Editing a nanobody against a SET domain-containing protein

The target was a SET domain-containing protein, or one domain of it: MIEDIEVKDAKGKGKGVFAKRSFRKGEFIFRYKTGKVVTREGIRKLTKWESNHLDELDGDKFEVQPEPACFVNHSCDPNAIMKGRSYFSLKPVRKGEEITVDYRSKGILKNRWECRCGSKNCKGYVISDFFSLPEKTQKLYLPYTLKVIKREYKRRHAGN

The starting binder was a nanobody: QVQLVESGGGLVQAGGSLRLSCAASGSLSPVYTMGWYRQAPGKQRELVATIDFQDDTKYADSVKGRFTISRDNAKNTVYLQMNSLKPEDTAVYYCRHTEYYKKLRASYWGQGTQVTVSS

Modelled complex:
């Protein structure tokens, strides 16, 4: 049961996930039960809807995110972050505020996507590459991200 | 960051055939659509054919039965077999690669290859 959030229209972005109460910085927001997990090769057999709602996992695997997680939108200035199948606040979240994550926190494909999130720091696009983020942002996201990204981060900083 | 390299264009007599290739490289998403568009002088760029990661295809009505799109997943390459060419097929042919991630999309274009069909 996911009692503290709701899915509703996110004005011009389709559906979004919204807070039903306030959350303090670092607070757990919700967790979802596992969706279908496929390998890169298995993506060919998915429905179009499923293929458009994939999230990256370690080991070159992908999860078809179930509701409500599949409706969590990207922001260049997010208030939340995923760790596994759980969402945590990055900063205080007010009741009624949209819960957003930075899709780059798990970004490994290095693709450049158009972005209309509306944040002050948004450049109109995002590059899905964790290591293209500012160092301060990488440090902020690091405890939450994929094991493959954590290992690469450690490798890049081993000689400092 | 996807780079596209087209090849296979040229001059051919009406009724002849050509095969276009488009090789994609870089960081490729497993969820994509690739295809061909063309632009004749003084005309808008128009869709010719597409194929997606699941081998679903679409064709413009003007080329159905004459053109066949296919892909080689191992080489990240799509092909356009163009048969029974007509002077009306003369255009610059552009490869397009579109990737999807949830509500986000990214599109990439090749530089184009000239196809000229003489009478």

At the site, binder loops CDR1 and CDR2 met a largely helical stretch of the target from Arg40 to Ser51, with CDR1 also reaching target Leu109. CDR3 lay against target Tyr103 and Trp113 and the polar groups around them. Residues are numbered sequentially along each chain, without an antibody scheme. All structures and binding effects described here were computed, not measured.

1. For the p.Ser29Asn/p.Tyr101Thr variant, predicted binding strength fell below that of the starting design, which remained the running best. Binder Tyr101 had hydrogen-bonded to target Glu56 and rested against Tyr103 and Trp113, while Ser29 had only grazed the target. Threonine lacks the reach of an aromatic ring, but the variant could not be placed reliably, and neither edit could be singled out.

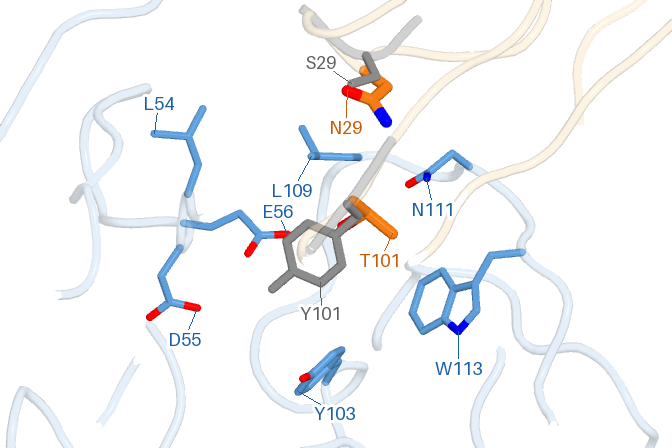
Edits p.Ser29Asn/p.Tyr101Thr, with old side chains in gray, new ones in orange, and target residues including Glu56, Tyr103 and Trp113 in blue. Only one of the repeated predictions is pictured each time, with dashes for its possible hydrogen bonds; the description keeps to bonds found in a majority of the models.

2. Compared with the running best, p.Tyr100Phe/p.Lys103Arg produced about equivalent predicted binding and was not kept. Either ring at binder position 100 only brushed target Asn52 and Trp113. Arginine preserved the lysine's hydrogen bonds to target Asn73 and the backbone of Lys13 and Lys15, suggesting that either long, positive donor could serve.

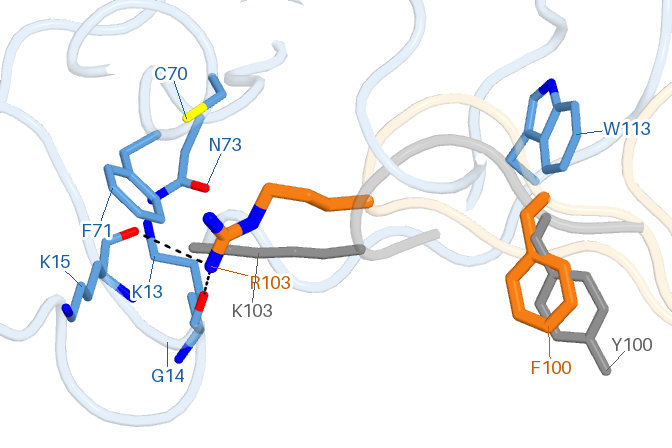
Edits p.Tyr100Phe/p.Lys103Arg with target Lys13, Lys15, Asn73 and Trp113.

3. Predicted affinity after p.Val31Thr/p.Leu104Arg stood roughly level with that of the running best, which was retained. Binder Thr31 sat more loosely against target Ser51 than valine had, and Arg104 kept target Trp113 but lost Tyr103. Binder Leu28 gained a backbone hydrogen bond with target Leu109, perhaps offsetting these losses.

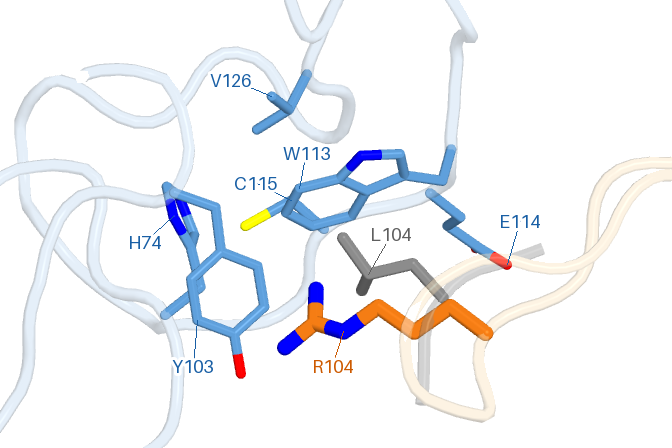
Edit p.Leu104Arg with target Tyr103 and Trp113.

4. For modelled binding, p.Arg105Lys/p.Tyr108His was of little consequence and was set aside. Binder position 105 bonded to target Glu114 backbone to backbone, which either side chain allowed. Binder Tyr108 had only skimmed target Asn111 and Arg112, so little was lost when histidine made no lasting contact.

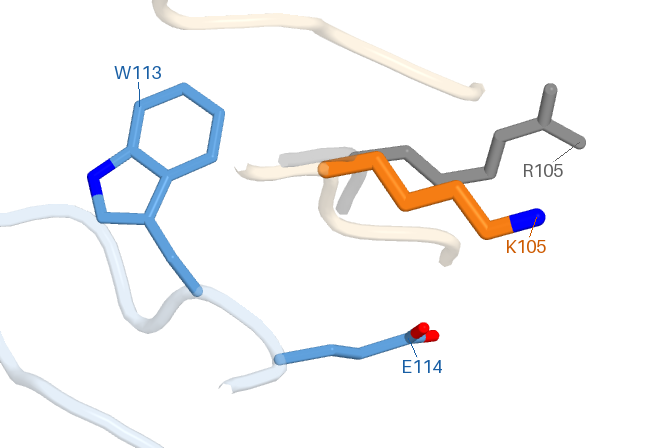
Edit p.Arg105Lys with target Trp113 and Glu114.

5. For the p.Glu99Leu/p.Tyr101Glu variant, computed binding strength held about steady, and the running best stayed. Binder Leu99 replaced a hydrogen bond to target Asn111 with packing. Binder Glu101 gave up the aromatic contacts and brought a like charge near target Glu56, but it met target Leu109 and bonded to Ser128. Those gains, with a new salt bridge from binder Lys102 to Glu56, may have compensated.

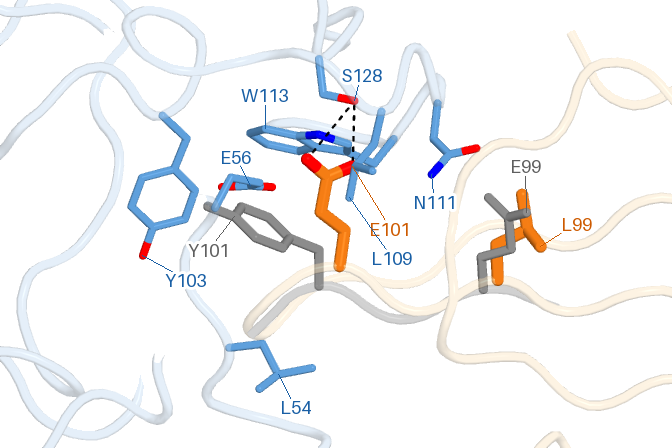
Edits p.Glu99Leu/p.Tyr101Glu with target Glu56, Leu109, Asn111 and Ser128.

6. The pair p.Glu99Ser/p.Leu104Phe produced much the same predicted binding as the running best and was not adopted. Binder Ser99 lost the bond to target Asn111 and settled against Trp113. The larger Phe104 kept leucine's contacts and added target His74 and Val126, while binder Lys102 lost its bond to target Gln65. Broader packing may simply have balanced the lost polar contacts.

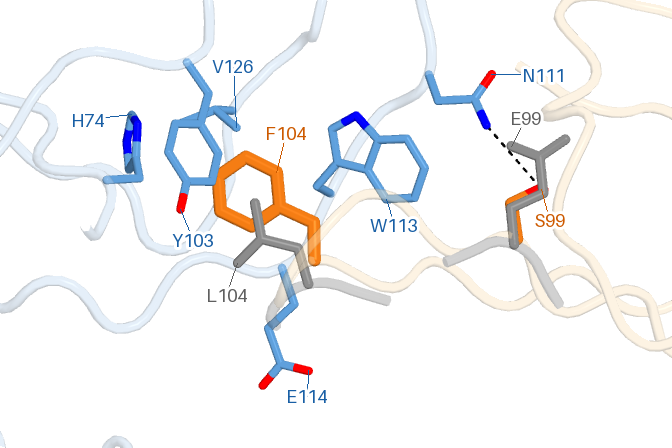
Edits p.Glu99Ser/p.Leu104Phe with target His74, Asn111, Trp113 and Val126.

7. Predicted affinity after p.Tyr101His/p.Ala106Gly stood above that of the running best, and both edits were carried forward. Binder His101 kept a ring against target Tyr103 and Trp113 but bonded to the backbone of target Leu54 instead of to Glu56. Binder Gly106 gave up alanine's close contact with Trp113, and binder Lys103 nestled against target Lys13 and Gly14. Glycine's flexibility may have helped CDR3 settle, although the round did not separate the edits.

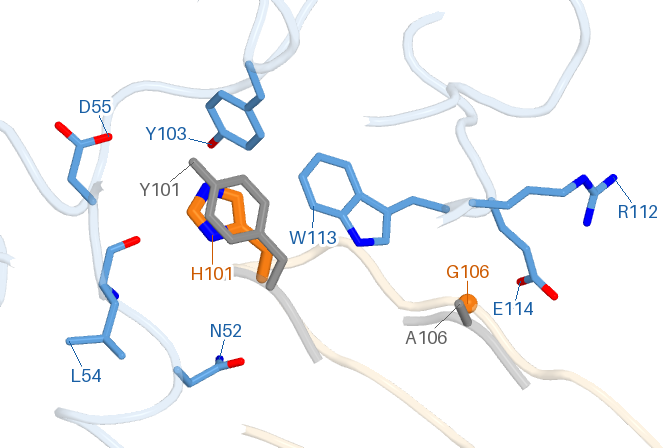
Edits p.Tyr101His/p.Ala106Gly with target Leu54, Tyr103 and Trp113.

8. For predicted binding, p.Ser29Phe/p.Glu99Ala was very harmful and was discarded. Binder Ala99 lost glutamate's bond to target Asn111, and Phe29 scarcely reached target Arg40. The nanobody shifted, breaking the salt bridge from its Asp52 to target Lys48 and pulling its Phe53 off target Ile43. Bulk at position 29 could have caused the movement, but so could the lost bond.

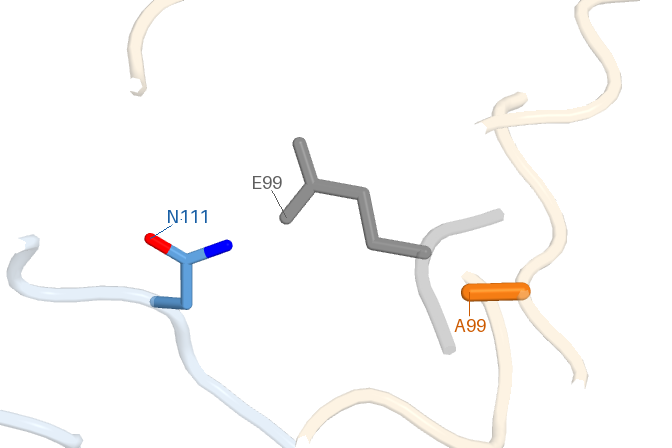
Edit p.Glu99Ala with target Asn111.

9. For the p.Glu99Ala/p.His101Tyr variant, predicted binding strength grew, making it the running best. Binder Ala99 now lay against target Asn111 without a hydrogen bond. The restored Tyr101 traded histidine's bond to target Leu54 for one to Glu56 and touched Leu109 as well as Tyr103 and Trp113. In CDR1, Ser27 bonded to target Asn111, and the Leu28 backbone to target Arg40 and Leu109. A small residue 99 may have left room for this arrangement, which made Phe29 the likelier cause of the previous round's loss.

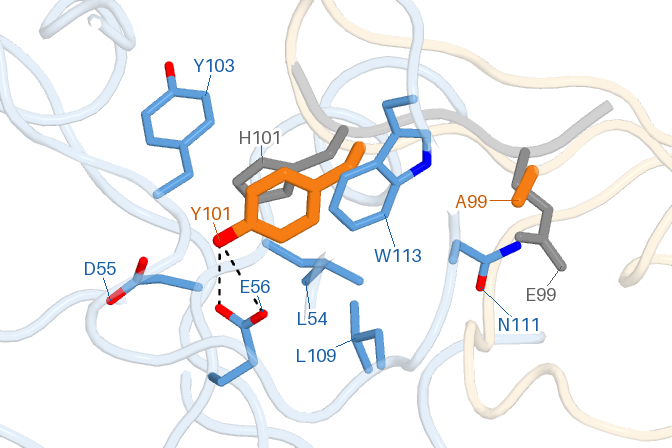
Edits p.Glu99Ala/p.His101Tyr with target Glu56, Tyr103, Leu109 and Asn111.

10. Compared with the running best, p.Ser27Tyr/p.Tyr100Phe produced looser predicted binding and was dropped. Binder Tyr27 exchanged serine's bond to target Asn111 for bonds to Arg40 and Asp60 and added packing, while position 100 stayed peripheral. However, binder Leu28 lost its backbone bond with target Leu109, and Tyr101 lost its contact there too. These losses apparently outweighed the gains.

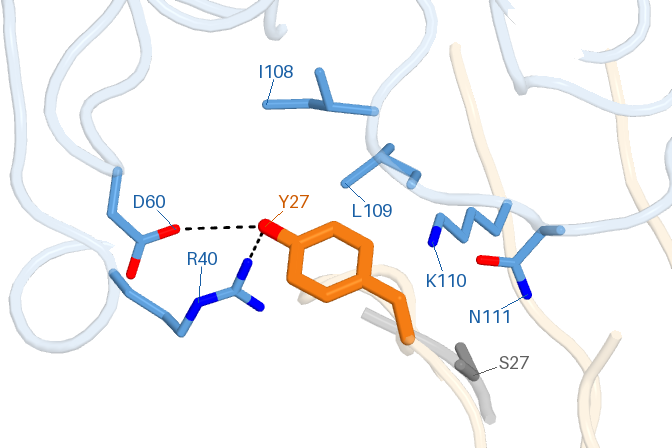
Edit p.Ser27Tyr with target Arg40, Asp60, Leu109 and Asn111.

11. Computed affinity after p.Lys102Arg/p.Leu104Phe stood below that of the running best, so neither edit was kept. Binder Arg102 still met target Gln65 and Tyr103 but lacked lysine's salt bridge to target Asp55. Binder Phe104 made the same contacts as in round 6, where it had been tolerated, so the missing salt bridge was the more plausible explanation.

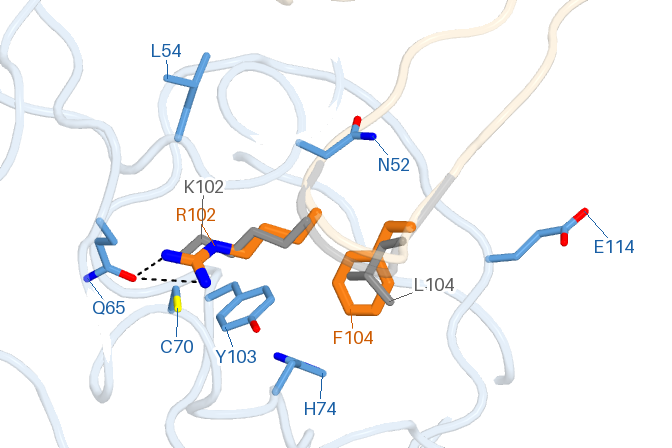
Edits p.Lys102Arg/p.Leu104Phe with target Gln65, His74 and Tyr103.

12. For modelled binding, p.Ser27Tyr/p.Ser107Thr was harmful and was rejected. This time binder Tyr27 merely brushed target Asn111, and position 107 was marginal before and after. As in round 10, target Leu109 lost its backbone bond with binder Leu28 and its contact with Tyr101, which implicated the shared tyrosine at 27.

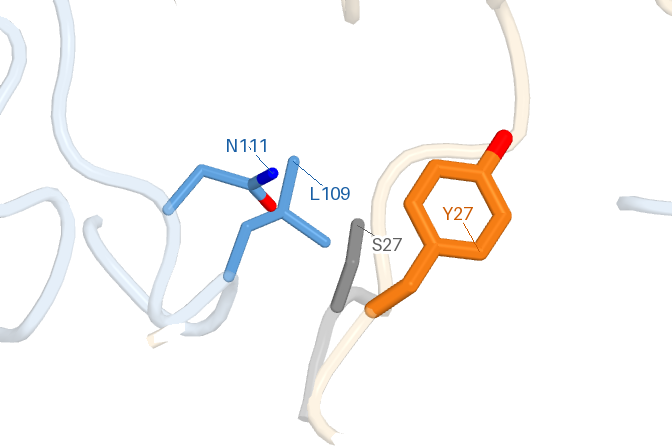
Edit p.Ser27Tyr with target Leu109 and Asn111.

13. For the p.Leu28Val/p.Phe53Leu variant, predicted binding strength shrank, and the running best stayed. The shorter, branched Val28 of the binder lost the backbone bonds to target Arg40 and Leu109 and the packing against Leu109 and Lys110. Binder Leu53 kept target Ile43 but exchanged Ser51 for Arg44, on which binder Gln54 lost its hold. Either loop could have accounted for the decline.

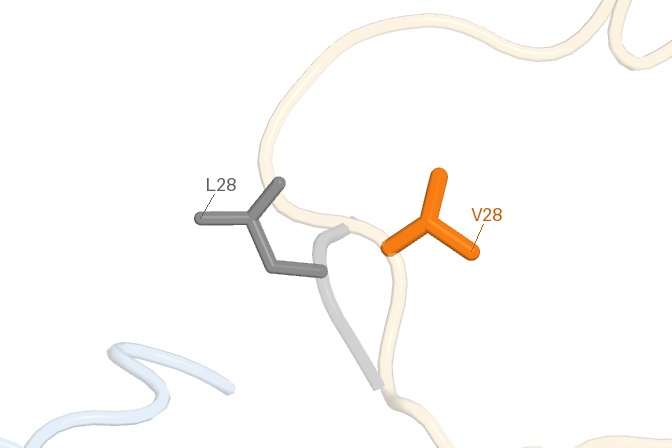
Edit p.Leu28Val, with the old binder laid onto the new pose and no target residue near enough to draw.

14. The pair p.Ser29Phe/p.Tyr108Ser produced far looser predicted binding than the running best and was discarded. Binder Tyr108 had by now come to lie against target Arg112 and bond to its backbone, a span serine was unlikely to match. No dependable pose emerged to explain the result, though Phe29 had also accompanied the large loss in round 8.

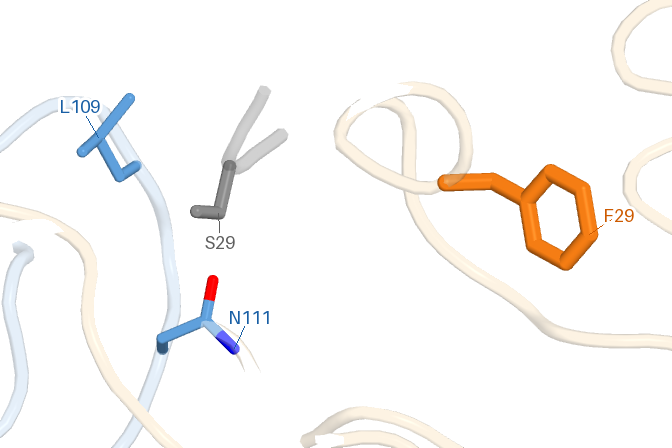
Edit p.Ser29Phe, with the variant laid onto the earlier design's pose beside target Leu109 and Asn111.

15. Predicted affinity after p.Phe53Tyr/p.Lys103Arg stood about level with that of the running best, which was retained. Binder Tyr53 kept the ring contacts with target Ile43 and Ser51 and added a hydrogen bond to Ser51. Unlike in round 2, binder Arg103 lost lysine's bonds and only grazed target Phe71. The two effects may have cancelled.

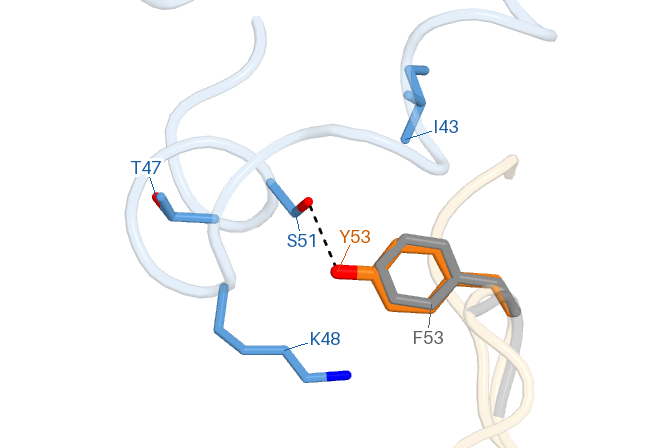
Edit p.Phe53Tyr with target Ile43 and Ser51.

The best design overall came from round 9: QVQLVESGGGLVQAGGSLRLSCAASGSLSPVYTMGWYRQAPGKQRELVATIDFQDDTKYADSVKGRFTISRDNAKNTVYLQMNSLKPEDTAVYYCRHTAYYKKLRGSYWGQGTQVTVSS

It differed from the start only by p.Glu99Ala/p.Ala106Gly, since position 101 had returned to tyrosine. Its predicted binding was far better than the start's, and its interface was modelled with moderate confidence.

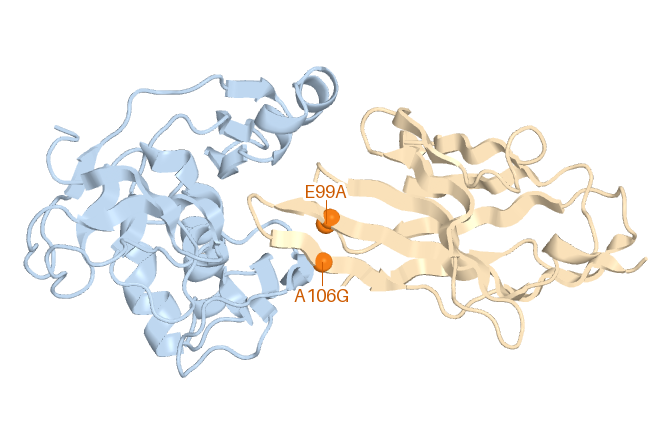
The final complex, with the target pale blue, the binder pale orange and the side chains that differ from the start as orange spheres.

In CDR3, the predictions favored a ring at binder position 101 and a hydrophobic residue at 104 against target Tyr103 and Trp113, although charged replacements were tolerated in some pairs. Lysine suited position 102, beside target Asp55 and Gln65, and held the hydrogen bonds at 103 more consistently than arginine. Small side chains at 99 and 106 were favored together, though neither was tested alone. In CDR2, the favored design placed an aromatic residue 53 against target Ile43 and Ser51, with binder Asp52 and Asp56 pairing with target Lys48.

In CDR1, the predictions favored Ser27 and Leu28, which held the loop against target Asn111 and Leu109. They argued against tyrosine at 27 and against enlarging Ser29, as every variant with such an edit fared worse. Added bulk often brought new contacts, but the best predicted binding came with smaller side chains that appeared to let their neighbors fit.